# Substitutions in a nanobody against a bacterial WGR domain-containing protein

The target was a bacterial WGR domain-containing protein, possibly a single domain of it: MSPEPICLRFENVTPPHRKFYEVEVELSLFYPKRLVRRWGRIGARRPRSIRMVMSDPSELARQIGLIAQRRRQHGYQTVVEVRLPVIEASAA

The starting nanobody, numbered sequentially rather than by an antibody scheme: QVQLVESGGGSVQAGGSLRLSCAASGTGFRFTELGWFRQAPGKEREGVAALIVKSGTTYYADSVKGRFTVSLDNAKNTVYLQMNSLKPEDTALYYCAAVARFRVAPGLHRNRIYWGQGTQVTVSA

Here is the predicted structure of the unmutated complex.
């Protein structure tokens, strides 16, 4: 089973487009995971951003998949994909 | 590589105090959260206290509020847990935990959770 993506960046630079879409999983020690989505024109000073609380791991994976599918349908290419293996908590 | 090294554990009588330290080291990242968890024999690991680095906001489990204080020496990347009025119920293996944030591209970051090896705290009646 592949580890879940932690960070994805999509870009559509087919003229006249110069736009990006980013997805990041934001972790916290005590709070639920959050899915952060950012998008706009490449180089924009204040891109749009939405943060969603994701308490269910299967819903998180589903949302990332839907976003990736929609970005590809709209002419975006994946330009950054960072996946990490699950790091087992230290038992000391 | 991110490393967390705990110290300060030991044995103490009920009502006593201990101060735990966790030195966090490594390069190419920023810590966003630092905190302490504990695990007693036969029980699940539980959150004890945490600190959000940027804001200084703290969180405490209800069972330790008023007795434990988490603090950070930002220059040394060292988080402390001052434990006062200790009770036998506080006996556990205490783990340092950190959320580290890494830059993977301009304006794009990822984060990971790291754990220390743990330090034993034993409180006798």

Every structure and binding outcome here was predicted by computation, not measured.

## Step 1: V99L and N111V

With V99L and N111V installed, the nanobody was predicted to be an inferior binder. In CDR3, V99 had packed against target L27, S28 and L29, while N111 had hydrogen-bonded to the backbone of target V25 and L27. The variant could not be placed reliably, obscuring the cause. The starting design remained the incumbent.

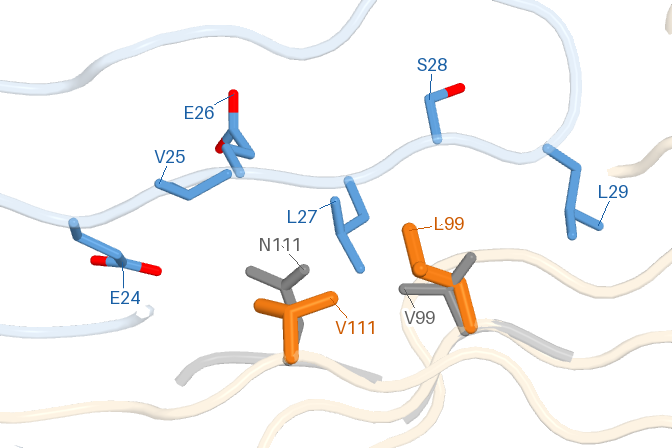
V99L and N111V overlaid on the earlier pose near target E24–L29, with old side chains gray, new ones orange and target residues blue. The close-ups each come from a single predicted structure, whose polar contacts are dashed; some don't hold up in repeat predictions, and the text doesn't count them.

## Step 2: R110M and R112K

The R110M and R112K pair was predicted to enhance affinity and became the incumbent. In CDR3, M110 kept arginine's contacts with target I6 and V82, though not L84, and an uncharged residue plausibly suited that hydrophobic patch. K112 traded packing on target L84 for a salt bridge with E88. Either substitution could have helped.

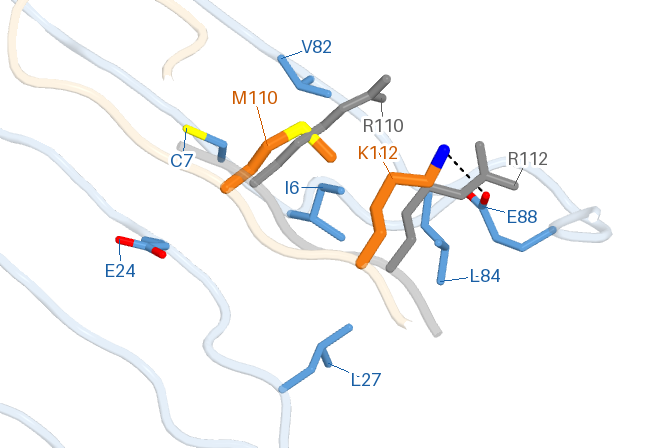
R110M and R112K with target I6, V82, L84 and E88.

## Step 3: T57I and K112R

T57I and K112R left modelled binding about as tight, so the incumbent stayed. Binder position 57, in CDR2, made no stable contact either way. R112 gave up the salt bridge to target E88 and returned to L84, suggesting that the bridge mattered little.

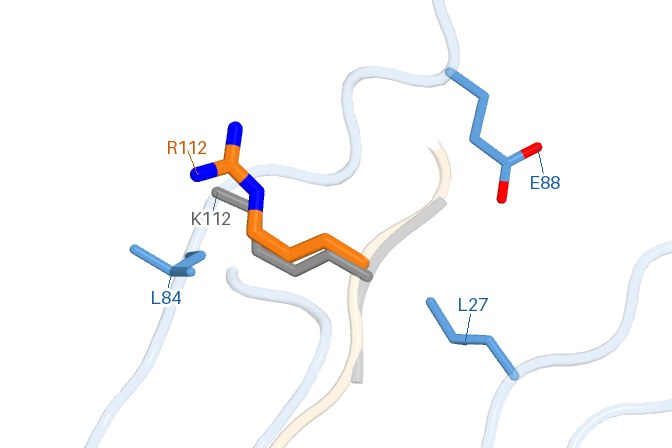
K112R with target L27, L84 and E88.

## Step 4: G35W and M110N

The G35W and M110N variant was predicted to bind far less strongly and was dropped. No dependable pose emerged. G35, in CDR1, had only grazed target L29, and tryptophan may not have fitted there. Polar asparagine may also have been ill suited to target I6 and V82.

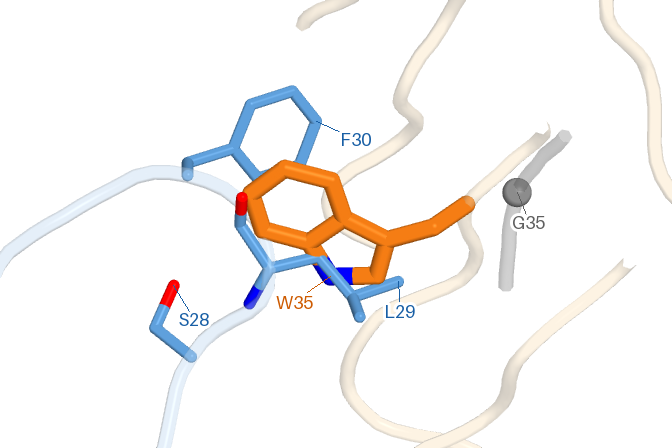
G35W overlaid on the earlier pose near target S28, L29 and F30.

## Step 5: Y59H and L108Y

The predicted outcome of Y59H and L108Y was a loss, and the incumbent stood. H59, in CDR2, still packed against target F30. In CDR3, Y108 gained a hydrogen bond to target R9 and kept R9 and V80 packing, but lost C7 and E22. Leucine may have fitted these strands better.

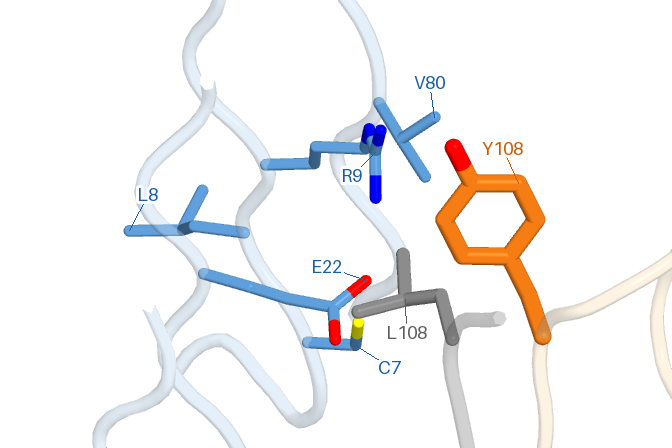
L108Y with target C7, R9, E22 and V80.

## Step 6: E33L and L34V

The sequence containing E33L and L34V bound far more loosely in the prediction and was discarded. It had no trustworthy pose. In CDR1, E33 had hydrogen-bonded to target S28 and the backbone of L29, which a leucine side chain cannot do. Binder L34 had only brushed target L29, making E33L the likelier culprit.

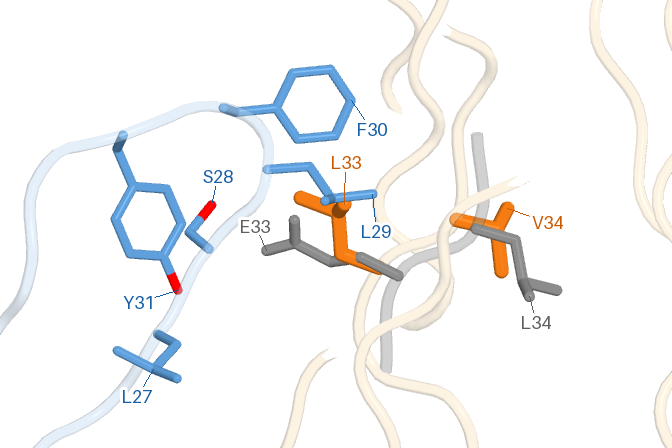
E33L and L34V overlaid on the earlier pose near target L27–Y31.

## Step 7: T57I and N111Y

With T57I and N111Y installed, the nanobody was predicted to be a far superior binder and became the incumbent. Y111 surrendered hydrogen bonds to target E24 and the backbone of V25 and L27, but kept packing on E26 and L27. Elsewhere, binder V104 gained target C7 and V82, binder L108 gained E24, and binder R101 lost its salt bridge to E24.

I57 still made no stable contact and had brought no evident gain in step 3. Tyrosine was therefore the likelier cause, perhaps by reseating CDR3.

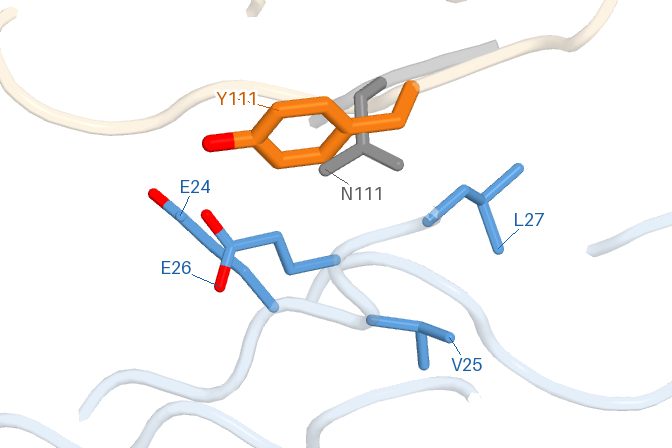
N111Y with target E24, V25, E26 and L27.

## Step 8: V99N and K112M

V99N and K112M together reduced predicted affinity and were not kept. N99 hydrogen-bonded to the backbone of target L27 but lost valine's packing across L27–L29, probably a poor trade on this leucine-rich loop. Binder position 112 hardly reached the target with either side chain.

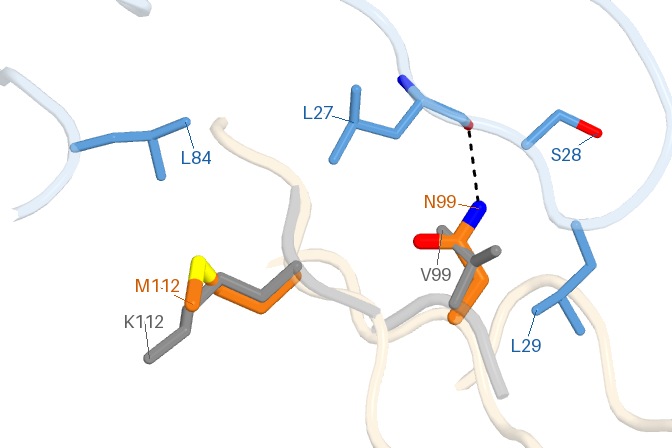
V99N and K112M with target L27, S28, L29 and L84.

## Step 9: H109K and I113L

H109K and I113L left predicted binding essentially unchanged, and the incumbent stayed. In CDR3, K109 kept its backbone hydrogen bond to target E24 and added packing and a salt bridge there, but approached the positively charged target R38. L113 largely withdrew from target L27 and L29. These effects may have cancelled.

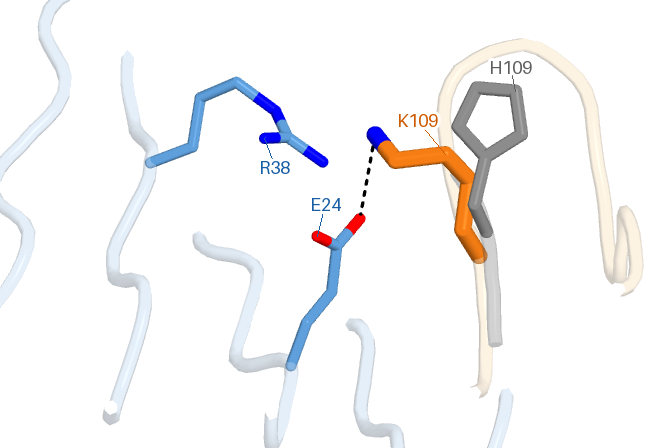
H109K with target E24 and R38.

## Step 10: V104K and Y111F

The V104K and Y111F variant was predicted to bind less strongly and was set aside. K104 still packed on target C7 and V82, and F111 on target E26 and L27, so the contacts did not explain the loss. Placing a charge beside nonpolar residues or removing tyrosine's hydroxyl could have been costly.

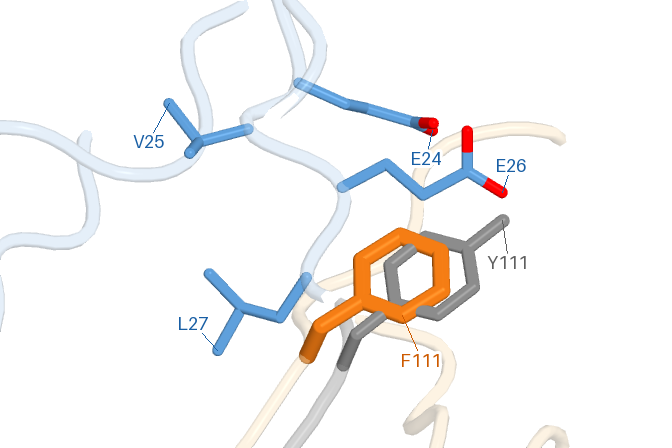
Y111F with target E24, V25, E26 and L27.

## Step 11: L34F and A97T

For L34F and A97T, the computed outcome was a loss, leaving the incumbent in place. F34 only grazed target L29, as leucine had, and T97, in CDR3, packed on it as alanine had. The contacts offered no explanation, though both larger side chains might have crowded their surroundings.

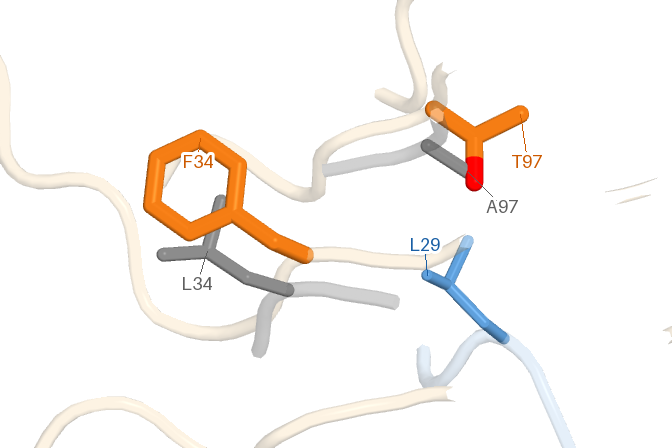
A97T and L34F with target L29.

## Step 12: G107S and L108I

The sequence containing G107S and L108I was predicted to bind more loosely and was dropped. In CDR3, S107 kept its backbone hydrogen bond to target R38 and added a hydrogen bond to E22. I108 exchanged target V80 for R9. Leucine's shape or glycine's backbone freedom may have been worth more than the added bond.

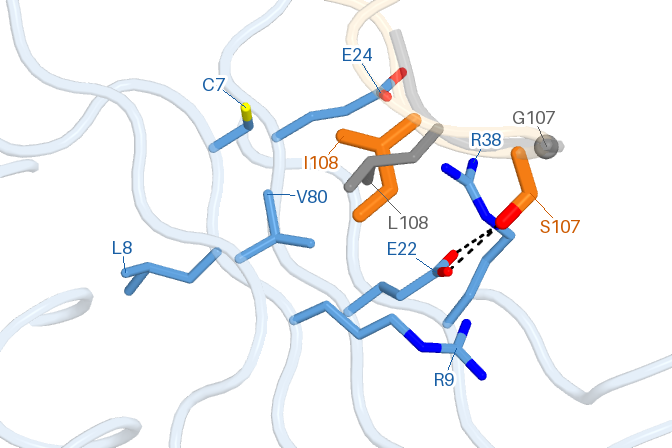
L108I and G107S with target C7, R9, E22, E24, R38 and V80.

## Step 13: G107E and Y111F

With G107E and Y111F installed, the nanobody was a predicted inferior binder, and the incumbent stood. E107 added a salt bridge to target R38, while F111 kept its packing on target E26 and L27. The contacts did not account for the loss. Both replacing G107 and installing F111 had featured in earlier losses, so either could have been responsible.

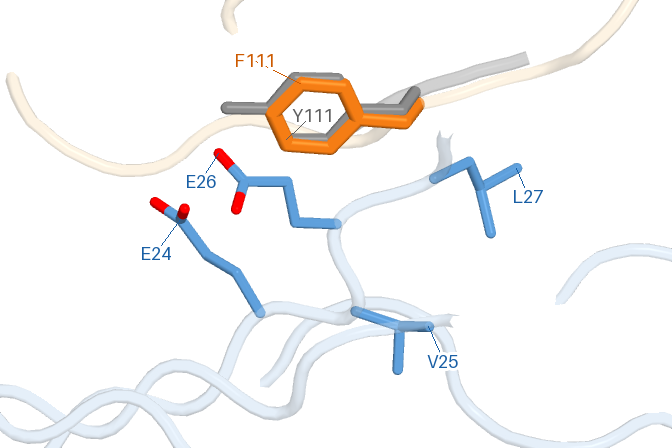
Y111F with target E24, V25, E26 and L27.

## Step 14: Y59I and M110A

The Y59I and M110A pair enhanced predicted affinity and became the incumbent. I59 packed on target F30 and Y31, as tyrosine had. A110 only skimmed target I6 and C7, and binder K112 picked up L84. Neither substitution could be credited alone, but methionine's packing on target I6 appeared dispensable.

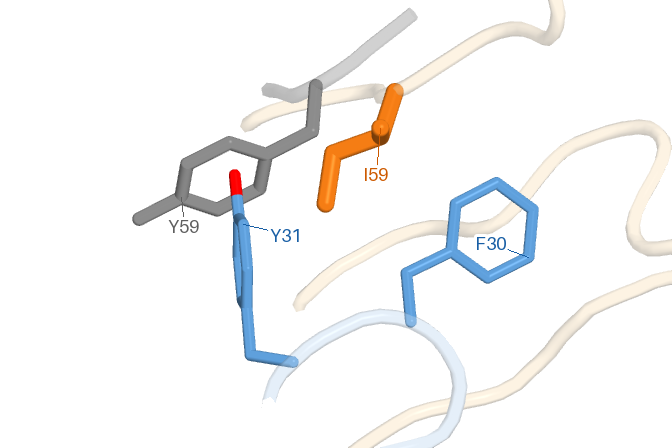
Y59I with target F30 and Y31.

## Step 15: E33Y and I59H

E33Y and I59H left modelled binding far weaker and were discarded. Y33 still packed on target S28 and L29 but lost both of glutamate's hydrogen bonds. H59 kept its packing and gained a hydrogen bond to target Y31. As in step 6, losing E33 was the likelier cause, although H59 had also accompanied a loss before.

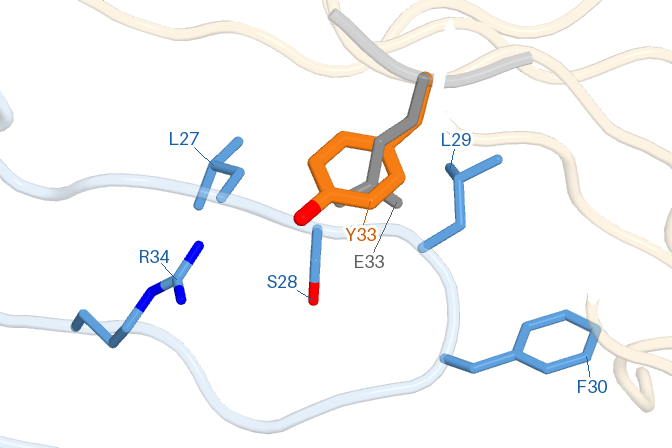
E33Y with target L27, S28, L29 and F30.

## Step 16: V99I and K112T

The V99I and K112T variant was predicted to bind about as strongly, so the incumbent stayed. I99, branched close to the backbone like valine, preserved the packing on target L27–L29. T112 still met target L84, while binder I113 lost target L27. Both substituted positions seemed to tolerate these changes.

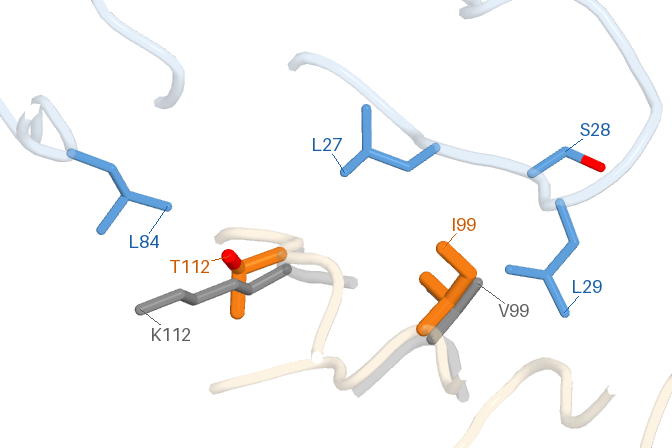
V99I and K112T with target L27, S28, L29 and L84.

## The resulting design

The step 14 design was the best overall, carrying T57I, Y59I, R110A, N111Y and R112K. It was predicted to bind far better than the start, with a confidently modelled interface.

Its sequence: QVQLVESGGGSVQAGGSLRLSCAASGTGFRFTELGWFRQAPGKEREGVAALIVKSGITIYADSVKGRFTVSLDNAKNTVYLQMNSLKPEDTALYYCAAVARFRVAPGLHAYKIYWGQGTQVTVSA

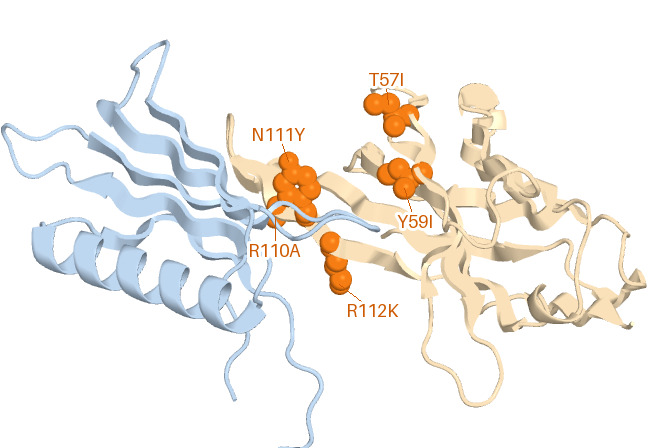
The final complex, with the target pale blue, the binder pale orange and side chains differing from the start as orange spheres.

## What this target wants from a binder

Because substitutions came in pairs, these preferences are inferences. On the target's L27–Y31 loop, the predictions favored binder E33 hydrogen-bonding to S28 and the backbone of L29, amid nonpolar packing from binder F37, A50, I59, A97, I113 and valine or isoleucine at 99. They favored tyrosine at binder position 111, against target E26 and L27.

Along the target's strands, the predictions favored binder V104 against C7 and V82, and binder L108 against C7, E22, E24 and V80. Binder G107 and H109 supplied backbone hydrogen bonds to target R38 and E24. Alanine sufficed at binder position 110, and 112 accepted several side chains.

The predictions argued against replacing binder E33, G107 or L108, and against tryptophan at 35, histidine at 59 or phenylalanine at 111. Added hydrogen bonds and salt bridges repeatedly came without a predicted gain, so they were a poor reason to give up existing packing.